# Tuning an antibody against LAMTOR5

The target is late endosomal/lysosomal adaptor and MAPK and MTOR activator 5 (LAMTOR5).

Target sequence: MDAAGISKTLDAMMTSPHVIGALIIDSASGLCLGARGKATEADATYLTIAARSALKKDSIGAVLHKDSKVLLRKGNNGIIVAIYKDKSAPDDTGSSAATSFGSI

Starting antibody Fv, with its heavy chain (HC) and light chain (LC) each numbered sequentially: VH: QVQLVQSGAEVKKPGASVKVSCKAFGYTFTGSFIHWVRQAPGQGLEWVGWIYSNSGIARYAQKFQGRVTMTRDTSISTAYMELSRLRSDDTAVYYCAREGPTLDNILDSWGQGTMVTVSS VL: DIQMTQSPSSVSASVGDRVTIACQASQYIYNYLNWYQQRPGKAPQLLIYKASNLHSGVPSRFSGSGSGTDFTLTINSLQPEDFATYYCQQANGLLNTFGGGTKLEIK

The two are predicted to dock like this:
């Protein structure tokens, strides 16, 4: 996925309700490819480890990190996507955000 | 051009509340975060918190937790900060500021400031 | 909350001088540090973002450097309009913190 595709994906995720941040990670290297909102590159290492150890390809999980609910998707294209929701947001699997991301 | 215009100066007594407004022009209001930053006379900048104009979700510095409420009205592109149980050491200029397009805490546009004086 | 230590708290300098201002974070913040200039009686203005990137319209005599915990703002060949107070801001994640400020005064 190129830089323009990363930027477009991040912008789209930020329009979803209760989303306060988004992070795209290269699954192989663990490097942050882009961030928006309250997501930071500092989180990439932790979230990569969580995704590699807990998620199968093309699966979704959730973790609590620094007072945020973080929805992680390990795509089959070598990309990890993290969606940061406010801790008080309704608990769901991030289906709206996952649907927006699903075309990545 | 981006512009943030704040409400006028306020004089309050200890124990009262104040609500400062910040009206946004020149960008999509729901597309950004608004921060509030205060500065007591002769002192440095102190971060109060932010609100995401899209959702109304807010976060506050621990010092203000329980006393500050940030809200917004998207129909008039306006953010608000309300500070309750005022003390004399809340006397300060209160600024609103907008995040730039990468939405990563970079405050690229600031309001003119609102002086709030708390005295008996 | 991440603490920001800014030094010096003030500095006296002459037009044409080079000045360096430091900021230290209590935790690793990568390059999530911004610099602001505040002239007397004015709102702060963004000067440098993400440690080293000049905001639009900022003169090239300003530069920022550092990563991790240690950051510097350098002003080469000071001009009269540079006598102001400078603030760093840690910008890593949900919460922000400003440094205590550095007042740059004419000698």
């Amino acid at each position: 996925m190129d830089a323009a595709g990363i930027s477009k994906t991040l912008d789209a995720m930020m329009t979803s309700p209760h989303v306060i941040g988004a992070l795209i990670i290269d699954s192989a290297s663990g490097l942050c490819l882009g961030a928006r909102g309250k997501a930071t590159e500092a989180d990439a290492t932790y979230l990569t480890i969580a995704a590699r150890s807990a998620l199968k390809k093309d699966s979704i999980g959730a973790v609590l990190h620094k007072d945020s609910k973080v929805l992680l998707r390990k795509g089959n294209n070598g990309i990890i996507v993290a969606i940061y929701k406010d801790k008080s947001a309704p608990d769901d699997t991030g289906s709206s955000a996952a649907t927006s991301f699903g075309s990545i | 051009q981006v512009q943030l215009v704040q409400s006028g100066a306020e004089v309050k007594k200890p124990g009262a509340s104040v609500k400062v407004s910040c009206k946004a022009f020149g960008y999509t209001f729901t597309g950004s975060f608004i921060h509030w930053v205060r500065q007591a006379p002769g002192q440095g900048l102190e971060w109060v918190g932010w609100i995401y104009s899209n959702s109304g979700i807010a976060r506050y510095a621990q010092k203000f937790q329980g006393r500050v409420t940030m809200t917004r009205d998207t129909s008039i592109s306006t953010a608000y900060m309300e500070l309750s149980r005022l003390r004399s050491d809340d006397t300060a200029v209160y600024y609103c500021a907008r995040e730039g397009p990468t939405l990563d805490n970079i405050l690229d546009s600031w309001g003119q400031g609102t002086m709030v004086t708390v005295s008996s | 909350d991440i603490q920001m230590t800014q030094s010096p708290s003030s500095v006296s300098a002459s037009v044409g001088d080079r000045v360096t201002i430091a900021c230290q974070a209590s935790q690793y913040i990568y390059n999530y540090l911004n610099w602001y200039q505040q002239r007397p009686g004015k709102a702060p203005q963004l000067l440098i973002y993400k440690a080293s990137n000049l905001h639009s319209g900022v003169p090239s005599r300003f530069s920022g450097s550092g990563s991790g915990t240690d950051f510097t703002l350098t002003i080469n060949s000071l001009q009269p309009e540079d006598f102001a107070t400078y603030y760093c801001q840690q910008a890593n994640g949900l919460l922000n913190t400003f440094g205590g400020g550095t007042k740059l005064e004419i000698k």

Every structure and outcome here is a computed prediction, and none has been tested at the bench.

## Design 1

Q: What happens when HC L103S is paired with LC G93D?

A: The pair is predicted to weaken binding. In the parent, the best design so far, HC L103 in CDR-H3 rests against target M14 and shares a backbone hydrogen bond with target G37. LC G93 in CDR-L3 grazes target K38 and T40. The variant cannot be placed reliably, and this design alone cannot separate the two replacements.

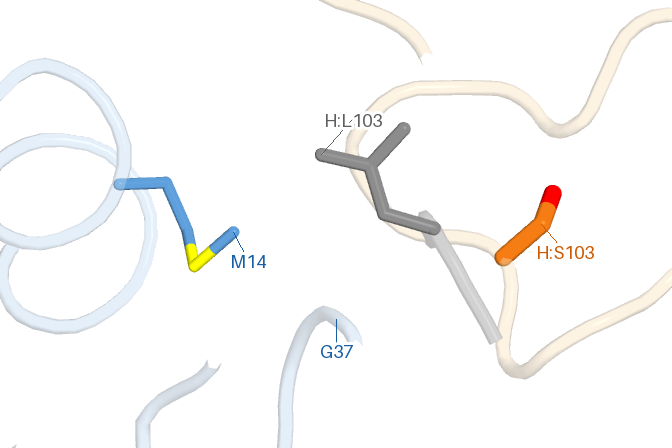
HC L103S overlaid on the parent's pose near target M14 and G37, with the old side chain gray, the new one orange and target residues blue. Dashes in these pictures mark polar contacts in a single prediction; only those that persist from model to model count as bonds in the text.

## Design 2

Q: What does LC G93W do?

A: It is expected to hurt badly. Glycine has no side chain, yet already brushes target K38 and T40. No dependable complex emerges with tryptophan, whose large ring probably lacks room there.

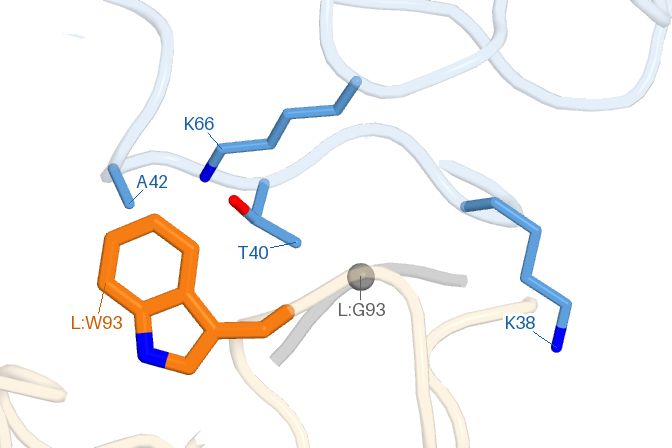
LC G93W overlaid on the parent's pose, with target K38, T40, A42 and K66.

## Design 3

Q: How does HC L103S fare alongside LC L94F?

A: This design is a poorer predicted binder. In the parent, HC L103 touches target M14, while LC L94 in CDR-L3 lies against target K38. A rigid aromatic ring may fit beside that lysine less well than leucine, but the new contacts are uncertain and both positions change together.

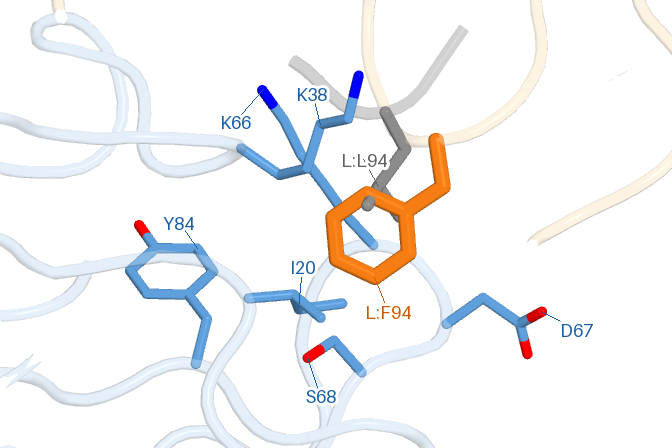
LC L94F among target I20, K38, K66 and D67.

## Design 4

Q: What about HC G31R in CDR-H1?

A: Predicted binding is essentially unchanged. The glycine has no consistent target contact, and arginine only just reaches target T15. HC N54 also gains a hydrogen bond to that threonine's backbone, but these additions apparently count for little, and the parent stays.

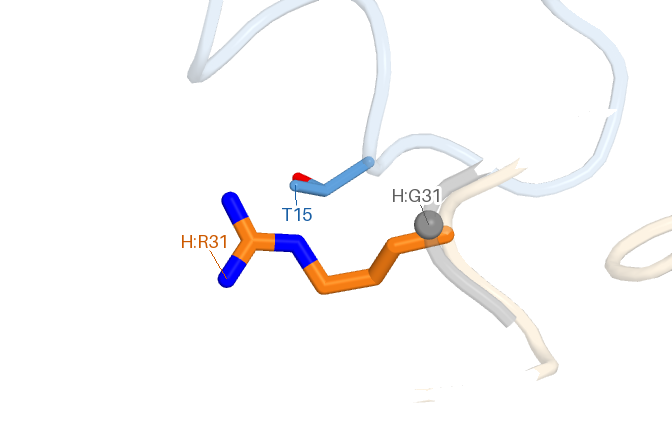
HC G31R beside target T15.

## Design 5

Q: How does CDR-L3 respond to LC N92R and LC L94Y?

A: Together they are predicted to weaken binding sharply. In the parent, LC N92 hydrogen-bonds to target T40 and LC L94 leans on target K38. Both replacements add bulk, and arginine brings positive charge toward a lysine-bearing surface. Crowding or repulsion is plausible, though no trustworthy pose is available to show either.

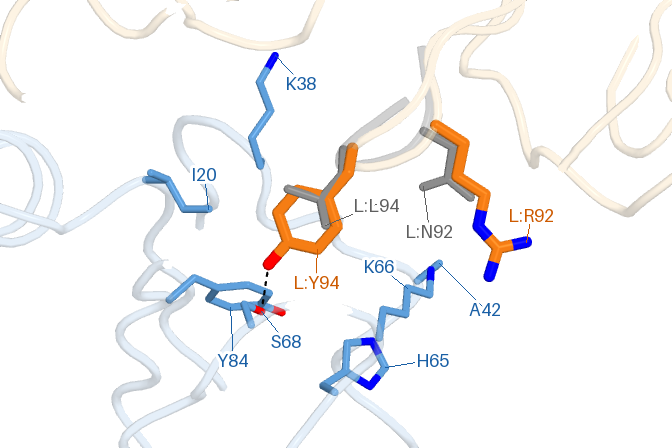
LC N92R and LC L94Y, with target I20, K38, A42 and K66.

## Design 6

Q: What is the effect of LC G93A?

A: Alanine is expected to hurt. It adds only a methyl group near target K38 and T40, yet the binding geometry becomes uncertain. With tryptophan faring worse still, the position seems to need glycine's small size, or perhaps its unusual backbone freedom.

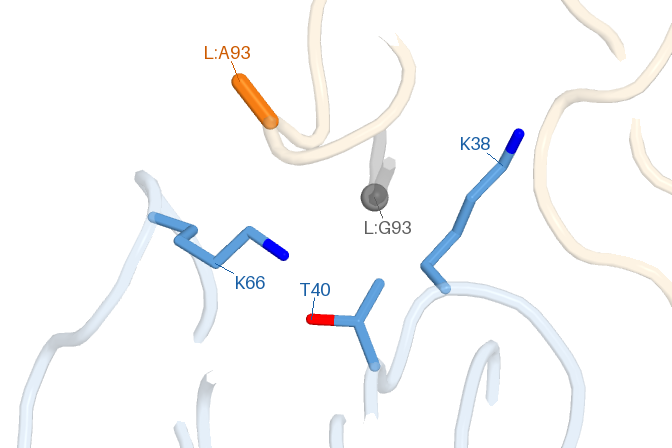
LC G93A near target K38, T40 and K66.

## Design 7

Q: What does HC L103S do by itself?

A: It leaves predicted binding about the same and is not carried forward. Serine gives up the contacts with target M14 and G37. LC Y30 and LC Y32 stop packing against target E41, and LC N92 loses its bond to target T40. In exchange, HC F33 meets target G37, and LC L94 reaches target I20 and D67.

These shifts appear to cancel. That casts suspicion on LC G93D and LC L94F in designs 1 and 3, although neither is tested alone.

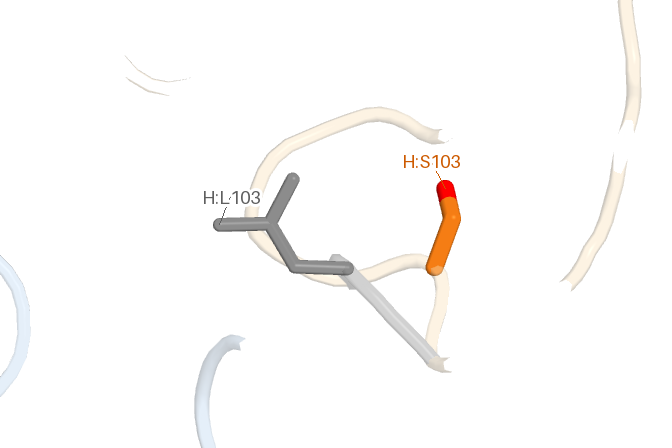
HC L103S, with the parent overlaid on the new pose and no target residue close enough to draw.

## Design 8

Q: What comes of HC S53P and HC I57V in CDR-H2?

A: The result is a poorer predicted binder. HC S53 has no lasting target contact, whereas HC I57 nestles against target H18, I20 and D86. Valine could shorten that reach, and proline could distort the loop. With the variant's placement unresolved, either explanation remains open.

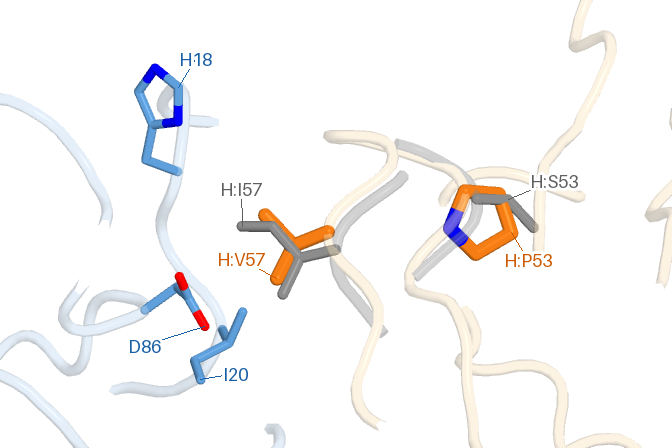
HC S53P and HC I57V, with target H18, I20 and D86.

## Design 9

Q: How does LC Y30R in CDR-L1 compare with the parent?

A: It is predicted to weaken binding greatly. The tyrosine lies against target E41 and A42. Arginine might seem a natural partner for glutamate, but no convincing complex results. The ring's shape may matter more here than an opposite charge.

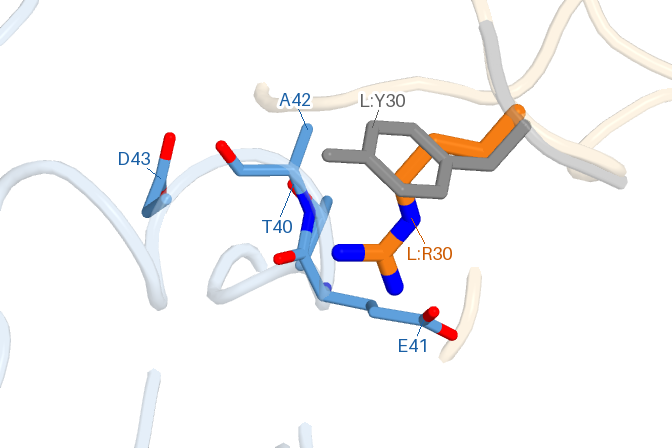
LC Y30R overlaid on the parent's pose, with target T40, E41, A42 and D43.

## Design 10

Q: What happens with HC L103I?

A: This replacement is expected to hurt. Leucine contacts target M14 and G37, while the isoleucine variant has no well-defined pose. Since serine is tolerated, lost hydrophobic contact is an unlikely explanation. Isoleucine branches right beside the backbone, which may disturb the loop in a way that leucine and serine do not.

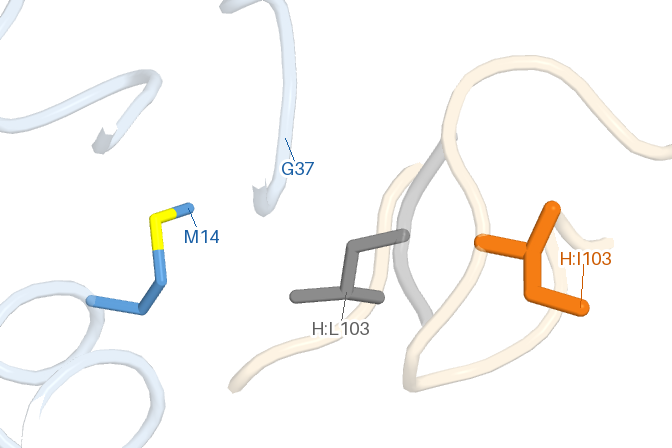
HC L103I overlaid on the parent's pose beside target M14 and G37.

## Design 11

Q: What follows from HC F33N plus HC Y52L?

A: They make a poorer predicted binder. HC F33 in CDR-H1 sits against target M14, I20 and K38. HC Y52 in CDR-H2 touches target M14 and hydrogen-bonds to its backbone. The new arrangement is unclear, but removing both rings probably leaves this largely hydrophobic patch less well covered.

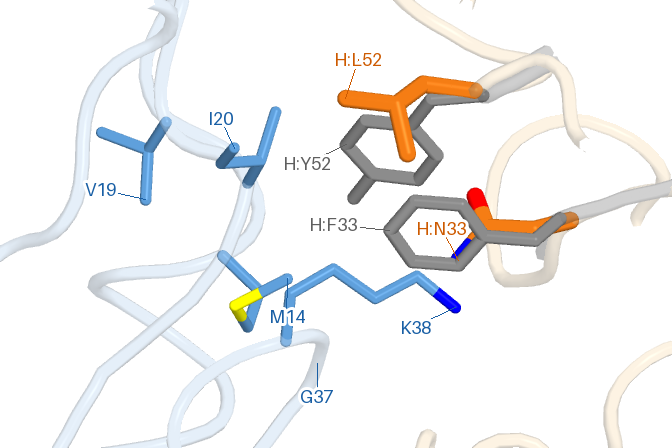
HC F33N and HC Y52L overlaid on the parent's pose, with target M14, I20 and K38.

## Design 12

Q: How about HC Y52I with LC N92L?

A: The combination is expected to hurt severely. The parent's side chains hydrogen-bond to the backbone of target M14 and to target T40, respectively, and neither nonpolar replacement can do so. No reliable pose is found. Design 7 sheds the bond to target T40 without net cost, so that loss alone may not explain the drop.

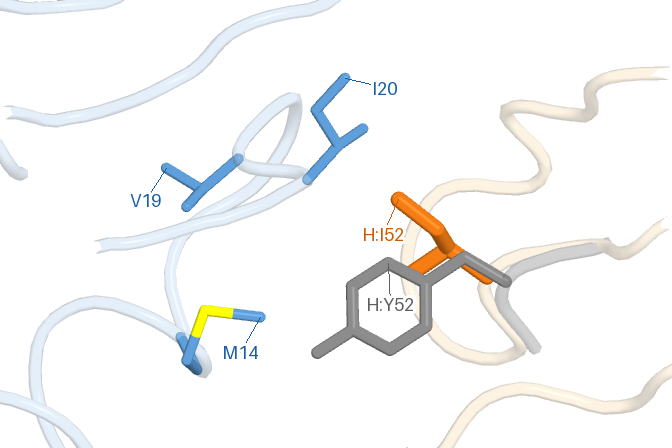
HC Y52I near target M14, V19 and I20.

## Design 13

Q: What do HC Y52F and HC S55D do together?

A: This is a much poorer predicted binder. Phenylalanine keeps the ring but lacks the hydroxyl that can bond to the backbone of target M14. Aspartate introduces a charge where HC S55 lightly touches target H18. The new contacts cannot be read with confidence, so the cost could come from either change.

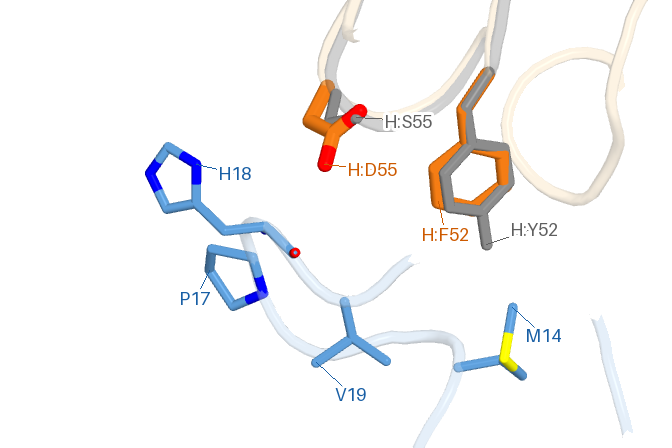
HC Y52F and HC S55D overlaid on the parent's pose, with target M14, P17, H18 and V19.

## Design 14

Q: How does CDR-H3 respond to HC P101Y and HC D104N?

A: The pair is predicted to strengthen binding, and this design becomes the parent. Where proline only skims target R36, HC Y101 packs against it and hydrogen-bonds to both it and target D11. Where aspartate hardly meets target G37, HC N104 rests on target G37 and K38 and hydrogen-bonds to the lysine.

Elsewhere, HC F33 gains contact with target G37, HC T102 meets target R36, and LC Y32 bonds to the backbone of target A42. HC L103 loses its backbone bond to target G37, and LC Y30 and LC Y32 no longer pack against target E41.

Tyrosine offers a broad face for arginine and a hydroxyl for polar partners, while asparagine's amide can accept a bond from lysine. Both look useful, but their shares cannot be separated.

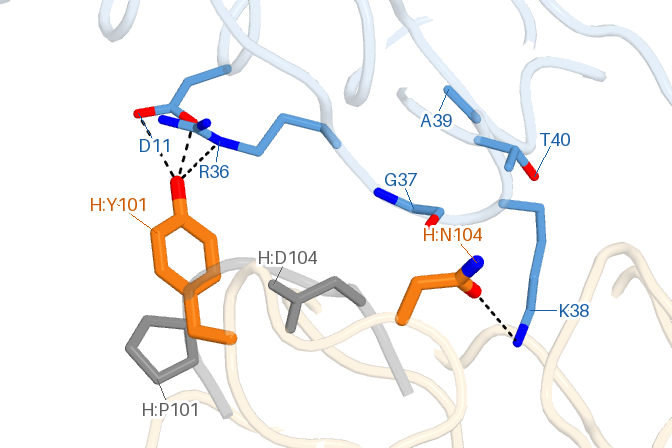
HC P101Y and HC D104N, with target D11, R36, G37 and K38.

## Design 15

Q: What does HC G31R do in this parent?

A: Here it is expected to help, and it is carried forward. Glycine again has no steady partner, but arginine now makes glancing contact with target D11, rather than target T15 as in design 4. So light a touch hardly explains the gain, though attraction between opposite charges may contribute. The altered CDR-H3 seems to change what this replacement is worth.

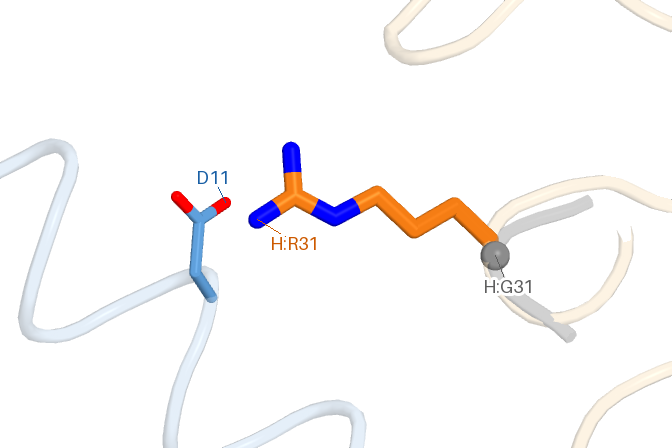
HC G31R beside target D11.

## Design 16

Q: What results from HC E99W and HC Y101K?

A: They are predicted to weaken binding by a wide margin. HC E99 in CDR-H3 forms a salt bridge with target K38, which tryptophan cannot make. HC Y101 packs against and hydrogen-bonds to target D11 and R36. Lysine might suit the aspartate but repel the arginine. The variant has no credible pose, and either replacement could be costly.

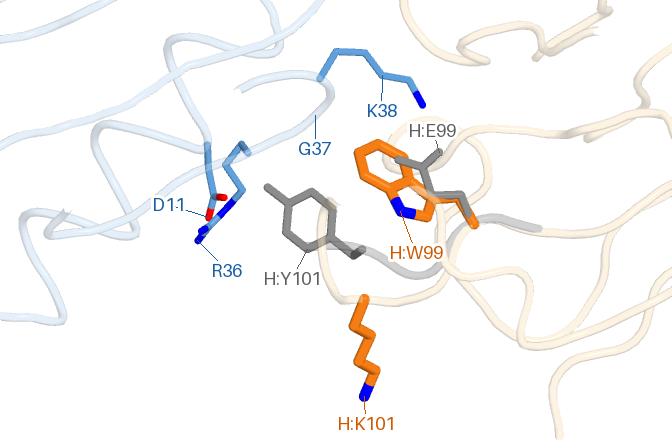
HC E99W and HC Y101K overlaid on the parent's pose, with target D11, R36, G37 and K38.

## Design 17

Q: What happens with HC N104S and LC Y32Q?

A: This design is a better predicted binder, and both replacements are kept. HC S104 still touches target K38, but trades asparagine's hydrogen bond to it for one to the backbone of target G37. LC Q32 keeps contact with target T40 and adds a hydrogen bond to it, giving up tyrosine's contacts with target E41 and A42.

HC Y101 also gains packing against target M14 and a backbone hydrogen bond with target G37. The smaller polar side chains may let CDR-H3 settle closer, although neither can be credited alone.

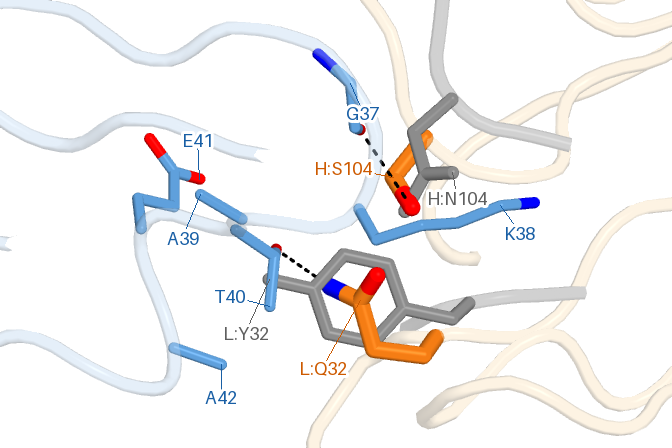
HC N104S and LC Y32Q, with target G37, K38, T40, E41 and A42.

## The resulting antibody

Design 17 is the best overall and a far better predicted binder than the start. Relative to that start, it carries HC G31R, HC P101Y, HC D104S and LC Y32Q.

Final sequence: VH: QVQLVQSGAEVKKPGASVKVSCKAFGYTFTRSFIHWVRQAPGQGLEWVGWIYSNSGIARYAQKFQGRVTMTRDTSISTAYMELSRLRSDDTAVYYCAREGYTLSNILDSWGQGTMVTVSS VL: DIQMTQSPSSVSASVGDRVTIACQASQYIYNQLNWYQQRPGKAPQLLIYKASNLHSGVPSRFSGSGSGTDFTLTINSLQPEDFATYYCQQANGLLNTFGGGTKLEIK

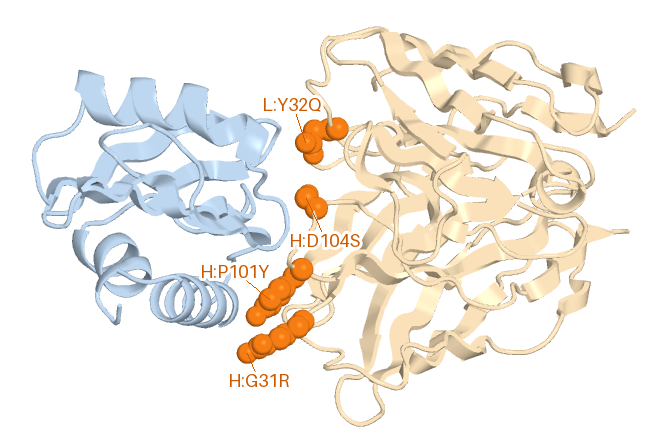
The whole final complex, with the target pale blue, the binder pale orange and side chains that differ from the start as orange spheres.

## What this target wants from a binder

The final interface is modelled with confidence and centres on target K38. The predictions favor surrounding it with an acid at HC E99, a hydrogen-bonding amide at HC N105, and nonpolar surfaces from HC F33, HC W50 and LC L94. Nearby, they favor a small polar residue at HC S104 for the backbone of target G37, and an amide at LC Q32 for target T40.

Around target M14, they favor tyrosines that both pack and hydrogen-bond: HC Y52 and HC Y101, the latter also reaching target D11 and R36. Positive charge suits the acidic residues, with HC R31 forming a salt bridge to target D11 in the final model and HC R59 one to target D86. HC I57 supplies hydrophobic contact with target H18 and I20.

The predictions argue against enlarging LC G93, putting arginine at LC Y30 or putting isoleucine at HC L103. Less directly, because the evidence comes from pairs, they also discourage larger side chains at LC L94 and giving up HC F33, HC Y52 or HC E99.